The target was YbeY, an endoribonuclease from Actinomycetota, or possibly one domain of it. The binding site spanned strands, neighbouring loops and a helical patch.

Target sequence: MFVADEQSEVDIPVDHYGALSRYVLETEGVTGDVEFALLFVDEPVMADLNQTHMGKSGPTDVLAFPIDDDLGQVGRSPDGGSRRPATRDPVAMPGPRLLGDVVVCPTVASSNAAGNKGSYPHHDGSTRAEIDLLVVHGILHVLGHDHAEPGEEAIMKAAERRLLDGFAQRSGGDSR

The binder was a nanobody, with this starting sequence: EVQLVESGGGLVQAGGSLRLSCVASGITIDYGYLAWYRQPPGNERDWVATIGIFYKKYADSVKGRFTVSRDNAKNTLYLQMNSLEPEDTATYYCWDYKTRIWGQGTLVTVSS

Structure prediction before any mutation:
């Protein structure tokens, strides 16, 4: 796992987002040696990525870049009962197992944060709360969650809330 | 049509250097993940290096000797190979993770 802060406009506690990302991956059943990158970028870099990959003008708050999942365990089927990838798969390849990248623009997140207050139970309208949501949202996309359909959106939002609440309880849930 | 075309292979003496190129058409390489693989004569393909948006990783056997990079303006992936050893002799392929397209390969022969 790789976390990099490539901007200076918003203070990013890199250790916090490393811990959050690790928690999400572990809680979602991601096992083995996998590579995942979380990047914080400025508005010009995000605008370039958004134009190049989405065909849209200007920066956005988060982009997720999943690698197509050949593992058969995450992002497609229920857990536990999945058969393992067949060892006879002719496209099975040596090298790192890549999950993908999540790219967040903290400046855009900061400008959206107050308007997204209450998106999950302890979202207090702060930049921290908004970036936490975007990181979890981006990781779930990398894991193969989607929200194009209404049922998928509800499932994804429920997963986001569960993960954010679970992490908050771990790191300091004495605020009542 | 999506194509990846490798070039820059050839015969080189041990300790020498080569730069391989992989020119893409039908896709844009400035996003996502690309990789170099190599196939030694009579062996399976081995992973060499992977490049993402802000991320690079190398096989242990090439770490410190090989550098992967890309030029988005030329839609080209590069592999700079320094301090070449006879064990680096292989056909080198570029690979796109999203489309799962291989290039045609370029042969590198390192003589002692």
């Amino acid at each position: 796992m790789f976390v990099a802060d490539e901007q200076s406009e918003v203070d990013i506690p890199v250790d916090h987002y490393g811990a959050l990302s690790r928690y999400v991956l572990e809680t979602e059943g991601v096992t083995g040696d996998v590579e995942f990158a979380l990047l914080f970028v400025d508005e010009p870099v995000m605008a370039d990525l958004n134009q190049t990959h989405m065909g849209k003008s200007g920066p956005t708050d988060v982009l997720a870049f999943p690698i197509d999942d050949d593992l058969g365990q995450v992002g497609r089927s229920p857990d536990g009962g999945s058969r393992r990838p067949a060892t006879r798969d002719p496209v099975a390849m040596p090298g790192p197992r890549l999950l993908g990248d999540v790219v967040v623009c903290p400046t855009v997140a900061s400008s959206n944060a107050a308007g997204n207050k209450g998106s999950y139970p302890h979202h207090d309208g702060s930049t921290r709360a908004e970036i936490d949501l975007l990181v979890v949202h981006g990781i779930l996309h990398v894991l193969g969650h989607d929200h194009a359909e209404p049922g998928e959106e509800a499932i994804m939002k429920a997963a986001e809330r569960r993960l954010l609440d679970g992490f908050a309880q771990r790191s300091g849930g004495d605020s009542r | 049509e999506v194509q990846l075309v490798e070039s820059g292979g050839g015969l080189v003496q041990a300790g020498g250097s080569l730069r391989l190129s992989c020119v893409a058409s039908g896709i844009t390489i400035d996003y996502g993940y690309l990789a170099w693989y190599r196939q030694p004569p009579g062996n399976e393909r081995d992973w060499v290096a992977t490049i993402g948006i802000f991320y690079k990783k190398y096989a242990d056997s090439v770490k410190g000797r090989f550098t992967v990079s890309r030029d988005n303006a030329k839609n080209t992936l590069y592999l700079q190979m320094n301090s070449l050893e006879p064990e680096d002799t292989a056909t080198y392929y570029c690979w796109d993770y999203k489309t799962r397209i291989w290039g045609q390969g370029t042969l590198v022969t390192v003589s002692s």

Numbering runs sequentially along each chain, not by an antibody scheme. All structures and effects were computed, not measured, with each predicted complex judged at its interface. Every step mutated the incumbent, the best design so far, and was compared with it.

## Step 1: binder position 97

The mutation p.Tyr97Asp replaced a CDR3 ring that rested on the target's Ile67 and Leu98. The variant ranked far worse. No reliable binding pose emerged, probably because a short, charged side chain suits that hydrophobic pair poorly.

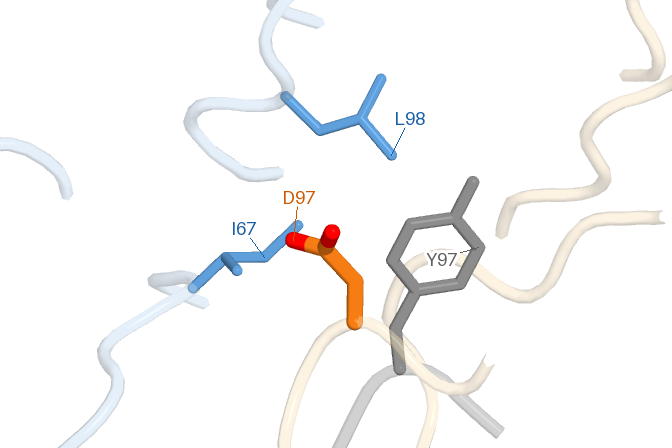
p.Tyr97Asp beside Ile67 and Leu98, with the old side chain gray, the new one orange and target residues blue. Each close-up shows one of several predicted models, with close polar atoms joined by dashes; the discussion ignores those that don't recur across predictions.

## Step 2: binder position 33

In CDR1, p.Tyr33Ile changed a residue that lay against target Ile67, Leu98 and Asp101 and hydrogen-bonded to the aspartate. Predicted affinity fell sharply, and the binder could not be placed with confidence. Isoleucine cannot make that bond, which may explain the loss.

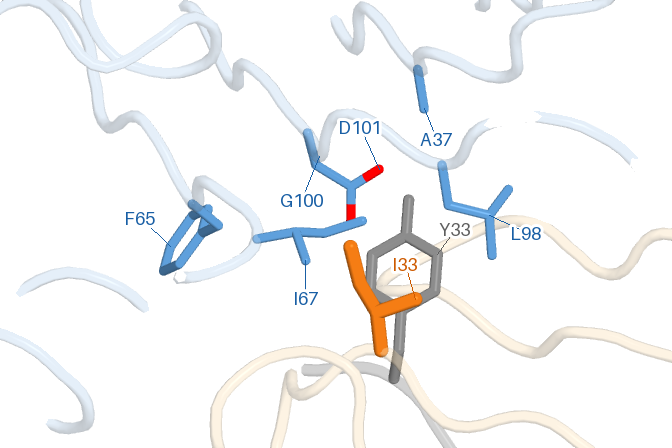
p.Tyr33Ile near target Phe65, Ile67, Leu98 and Asp101.

## Step 3: binder position 33

The same tyrosine, with its packing and its bond to target Asp101, was exchanged in p.Tyr33Val. This was predicted to destabilize the complex severely. The pose was again uncertain, suggesting that a short hydrocarbon could not serve this partly polar spot.

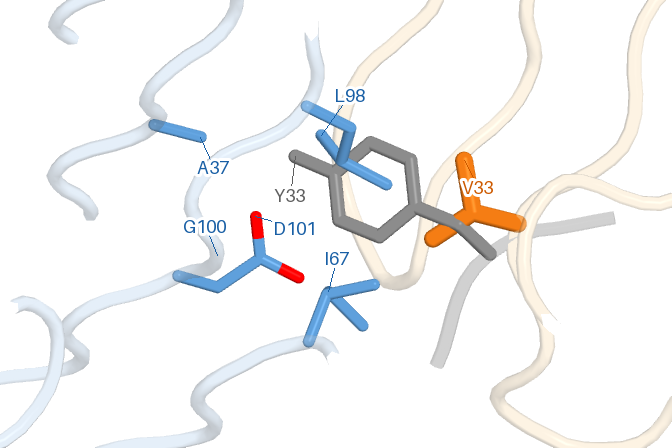
p.Tyr33Val near target Ile67, Leu98 and Asp101.

## Step 4: binder position 31

Before p.Tyr31Leu, the CDR1 tyrosine leaned on the target's helical Thr52 and His53. The variant ranked about level with the incumbent. Leucine kept both contacts, so the ring seemed dispensable, although binder Tyr55 lost touch with target Leu98.

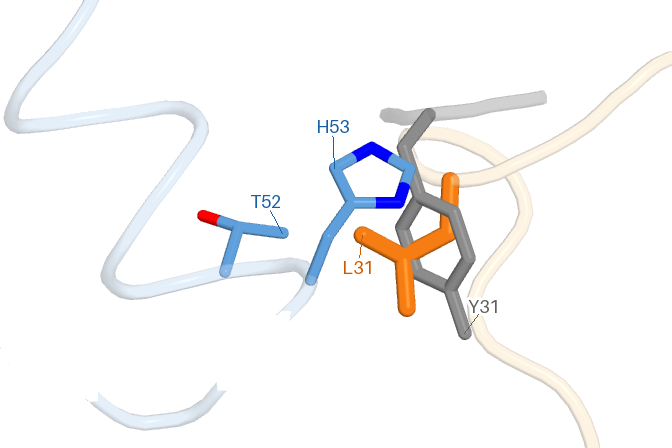
p.Tyr31Leu beside target Thr52 and His53.

## Step 5: binder position 30

The mutation p.Asp30Gly removed a CDR1 side chain that only grazed target Thr52 and His53. Predicted affinity was essentially unchanged. Glycine made no lasting contact, and the aspartate had apparently contributed little.

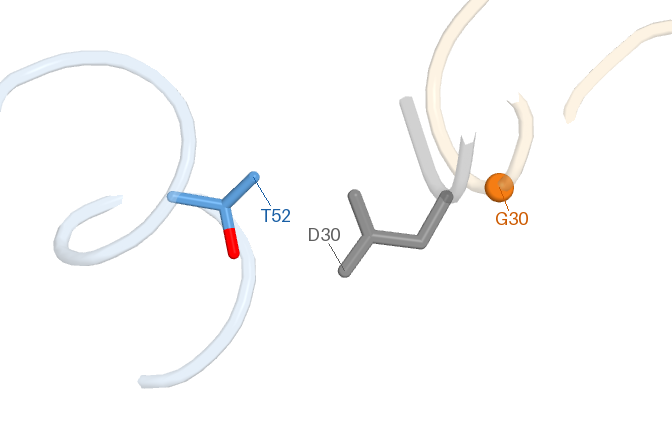
p.Asp30Gly near target Thr52.

## Step 6: binder position 55

In CDR2, p.Tyr55Arg replaced a ring lying against target Glu35 and Leu98. The two designs were comparable by the score. Arginine touched target Phe2 and formed a salt bridge with Glu35, against which binder Lys57 now also packed. These gains perhaps offset the lost Leu98 contact.

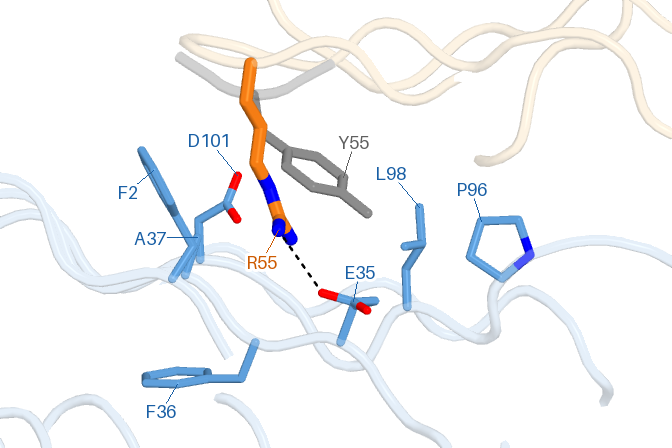
p.Tyr55Arg among target Phe2, Glu35, Leu98 and Asp101.

## Step 7: binder position 55

With p.Tyr55Gly, the side chain covering target Glu35 and Leu98 was removed altogether. The design ranked lower and had no dependable pose. The position likely needed bulk to reach the target.

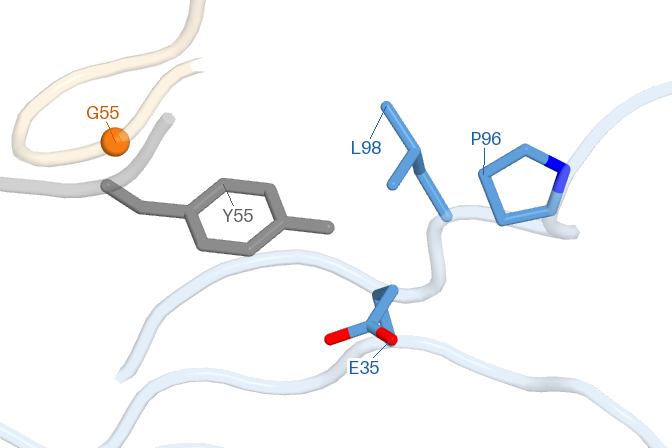
p.Tyr55Gly near target Glu35, Pro96 and Leu98.

## Step 8: binder position 55

The mutation p.Tyr55Trp put a larger ring in place of the tyrosine touching target Glu35 and Leu98. It was predicted to stabilize the complex and became the incumbent. Tryptophan retained both contacts, reached target Phe2 and hydrogen-bonded to Asp101, while binder Lys57 gained packing on Glu35. The indole probably helped by combining a broad surface with a hydrogen-bond donor.

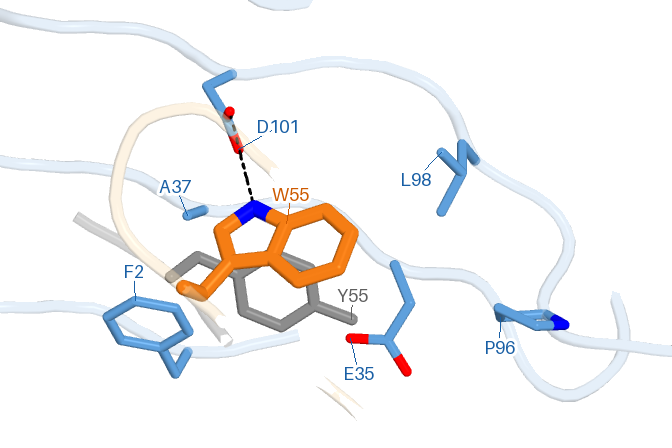
p.Tyr55Trp among target Phe2, Glu35, Leu98 and Asp101.

## Step 9: binder position 100

In CDR3, p.Arg100Lys altered a residue that had bridged to target Asp68 at the start but now merely brushed it. The ranking hardly moved. Lysine found no consistent partner, so there was presumably little to lose.

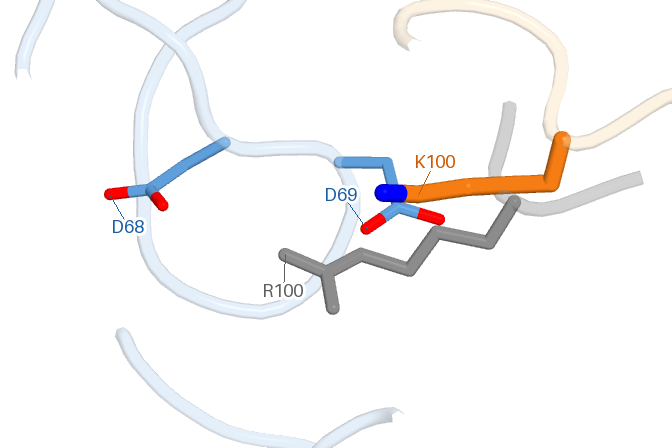
p.Arg100Lys near target Asp68 and Asp69.

## Step 10: binder position 33

The mutation p.Tyr33Asn shortened the residue that packed on target Ile67, Leu98 and Asp101 and bonded to the last. The result was inferior by the score. Asparagine preserved that bond and touched Ile67 and Leu98, but lost the packing on Asp101. Elsewhere, binder Tyr31 lost a hydrogen bond to target Asp48, and binder Lys57 its packing on Glu35. Polarity without size seemed insufficient.

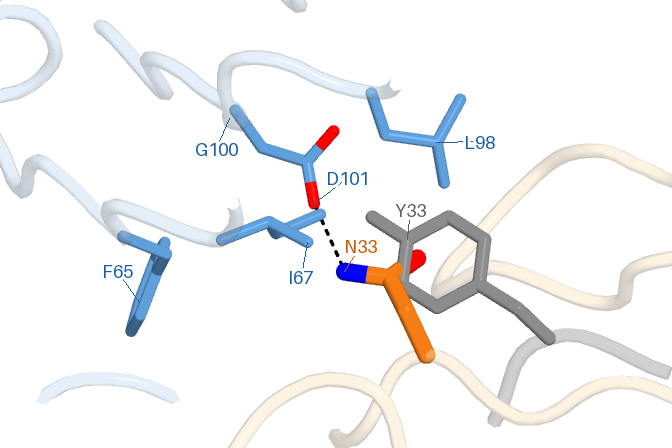
p.Tyr33Asn near target Ile67, Leu98 and Asp101.

## Step 11: binder position 33

Next, p.Tyr33Arg set a long cation where tyrosine met target Ile67, Leu98 and Asp101. Predicted affinity held about steady. Arginine packed on target Phe65, Ile67 and Leu98, hydrogen-bonded to the backbone of Phe65 and Pro66, and formed a salt bridge with Asp101. Like tyrosine, it offered bulk with a polar tip, which plausibly explains the tie.

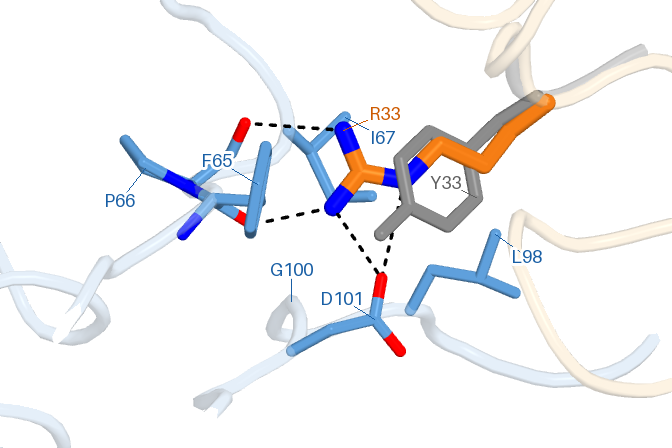
p.Tyr33Arg among target Phe65, Pro66, Ile67, Leu98 and Asp101.

## Step 12: binder positions 33, 54 and 97

Three rings were replaced in p.Tyr33Lys/p.Phe54Ser/p.Tyr97Met. Both tyrosines had touched target Ile67 and Leu98, Tyr33 also bonding to Asp101, while CDR2's Phe54 sat on target Leu39, Leu49 and Val103. The variant ranked far lower, with no trustworthy pose. Losing so much aromatic surface was a likely cause, but no single mutation could be blamed.

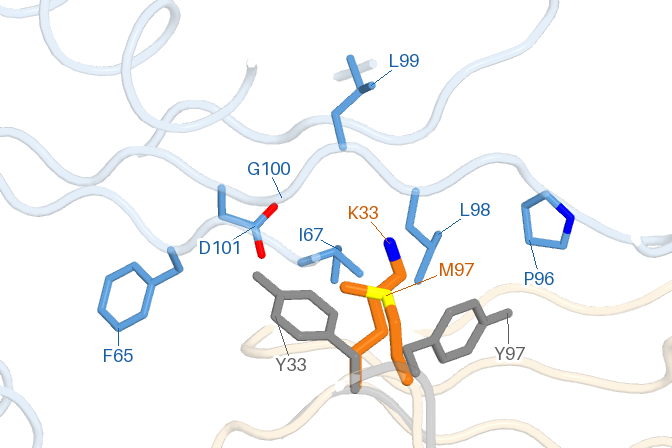
p.Tyr33Lys and p.Tyr97Met, laid onto the earlier design's pose, near target Ile67, Leu98 and Asp101.

## Step 13: binder position 31

The mutation p.Tyr31Leu returned, now alongside binder Trp55. Here the tyrosine hydrogen-bonded to target Asp48 and packed on Leu49, Thr52 and His53. Predicted affinity rose, making this the incumbent. Leucine kept only Thr52 and His53, so the contacts did not explain the gain. The contrast with step 4 suggested that the mutation's value depended on its background.

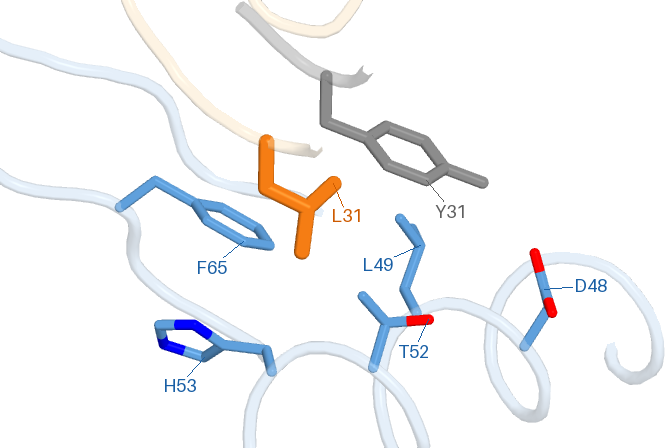
p.Tyr31Leu among target Asp48, Leu49, Thr52, His53 and Phe65.

## Step 14: binder positions 34, 99 and 100

In p.Leu34Phe/p.Thr99Ala/p.Arg100Lys, CDR1's Leu34 had no regular target contact, and the CDR3 pair only skimmed target Leu71. The combination was superior by the score and was carried forward. Phe34 and Ala99 made no stable contacts, and Lys100 just grazed target Asp89. An indirect effect on loop shape was possible, but no mutation could be credited alone.

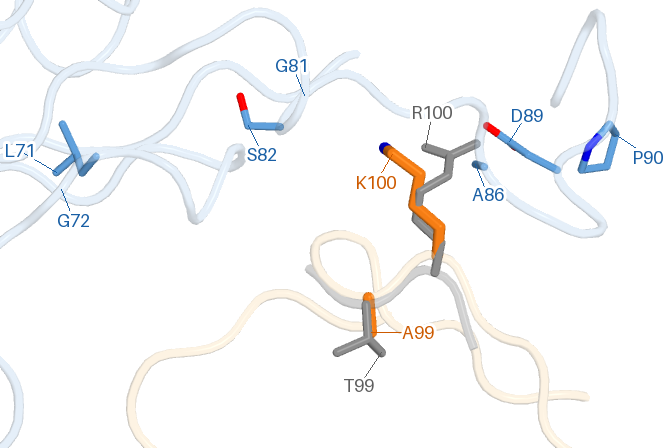
p.Thr99Ala and p.Arg100Lys near target Leu71, Asp89 and Pro90.

## Step 15: binder position 31

The mutation p.Leu31Val trimmed a leucine that by now touched target Phe65 as well as Thr52 and His53. It ranked worse. Valine kept the helix contacts but missed Phe65, probably for lack of reach. Binder Thr50 and Trp55 also lost their packing on target Leu98 and Glu35, respectively.

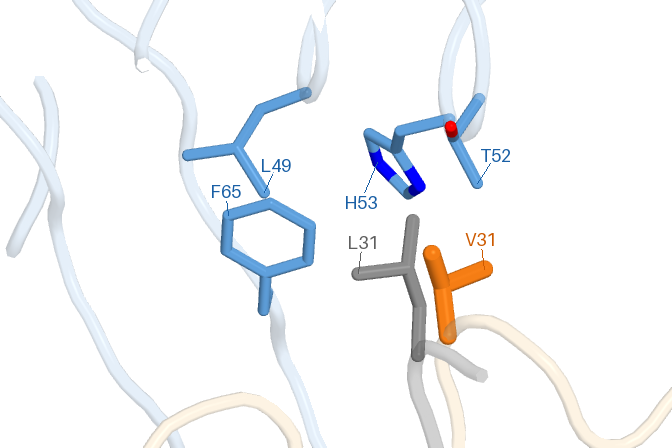
p.Leu31Val near target Thr52, His53 and Phe65.

## Step 16: binder position 31

With p.Leu31Ser, a small polar residue replaced the leucine spanning target Thr52, His53 and Phe65. Predicted affinity fell. Serine touched only His53, and binder Tyr33 lost a hydrogen bond to the target's Phe65 backbone. Like valine, serine seemed too short to span the patch.

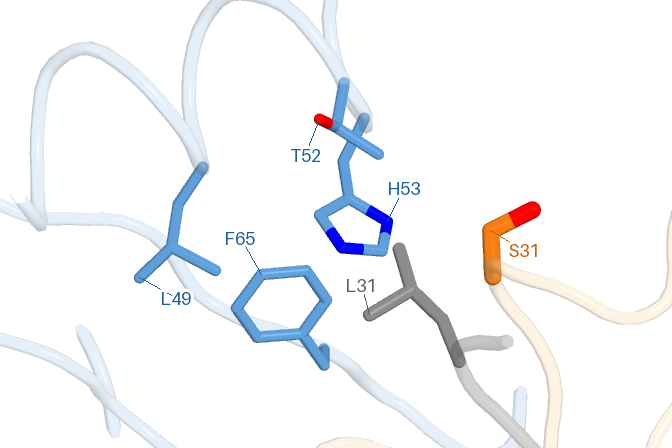
p.Leu31Ser near target Thr52, His53 and Phe65.

## The resulting design

The best design, from step 14, carried p.Tyr31Leu/p.Leu34Phe/p.Tyr55Trp/p.Thr99Ala/p.Arg100Lys. It ranked far higher than the start, and its interface was predicted with confidence.

Final sequence: EVQLVESGGGLVQAGGSLRLSCVASGITIDLGYFAWYRQPPGNERDWVATIGIFWKKYADSVKGRFTVSRDNAKNTLYLQMNSLEPEDTATYYCWDYKAKIWGQGTLVTVSS

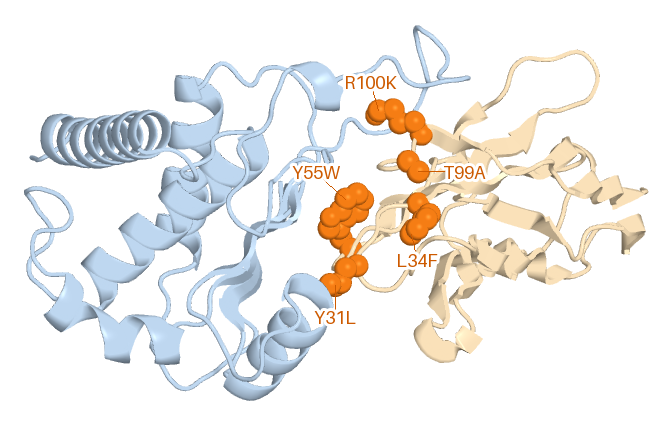
The final complex, with the target pale blue, the binder pale orange and side chains differing from the start as orange spheres.

The predictions favored large side chains around target Ile67, Leu98 and Asp101. Binder position 33 did best with bulk and a polar tip, either tyrosine or arginine. Position 55 preferred tryptophan, which covered Leu98 and bonded to Asp101, and position 97 favored tyrosine over aspartate. At position 31, leucine suited target Thr52, His53 and Phe65.

Other modelled contacts were never tested singly. Binder Phe54 lay on target Leu39, Leu49, Phe65 and Val103, and binder Lys57 paired with Glu35. The binder's Tyr37, Trp47, Trp95 and Trp102 lined the target loop from Met93 to Pro96.

Binder positions 30 and 100 tolerated the changes tried. The predictions argued against isoleucine, valine or asparagine at 33, glycine at 55, aspartate at 97, valine or serine at 31, and stripping several interface rings at once.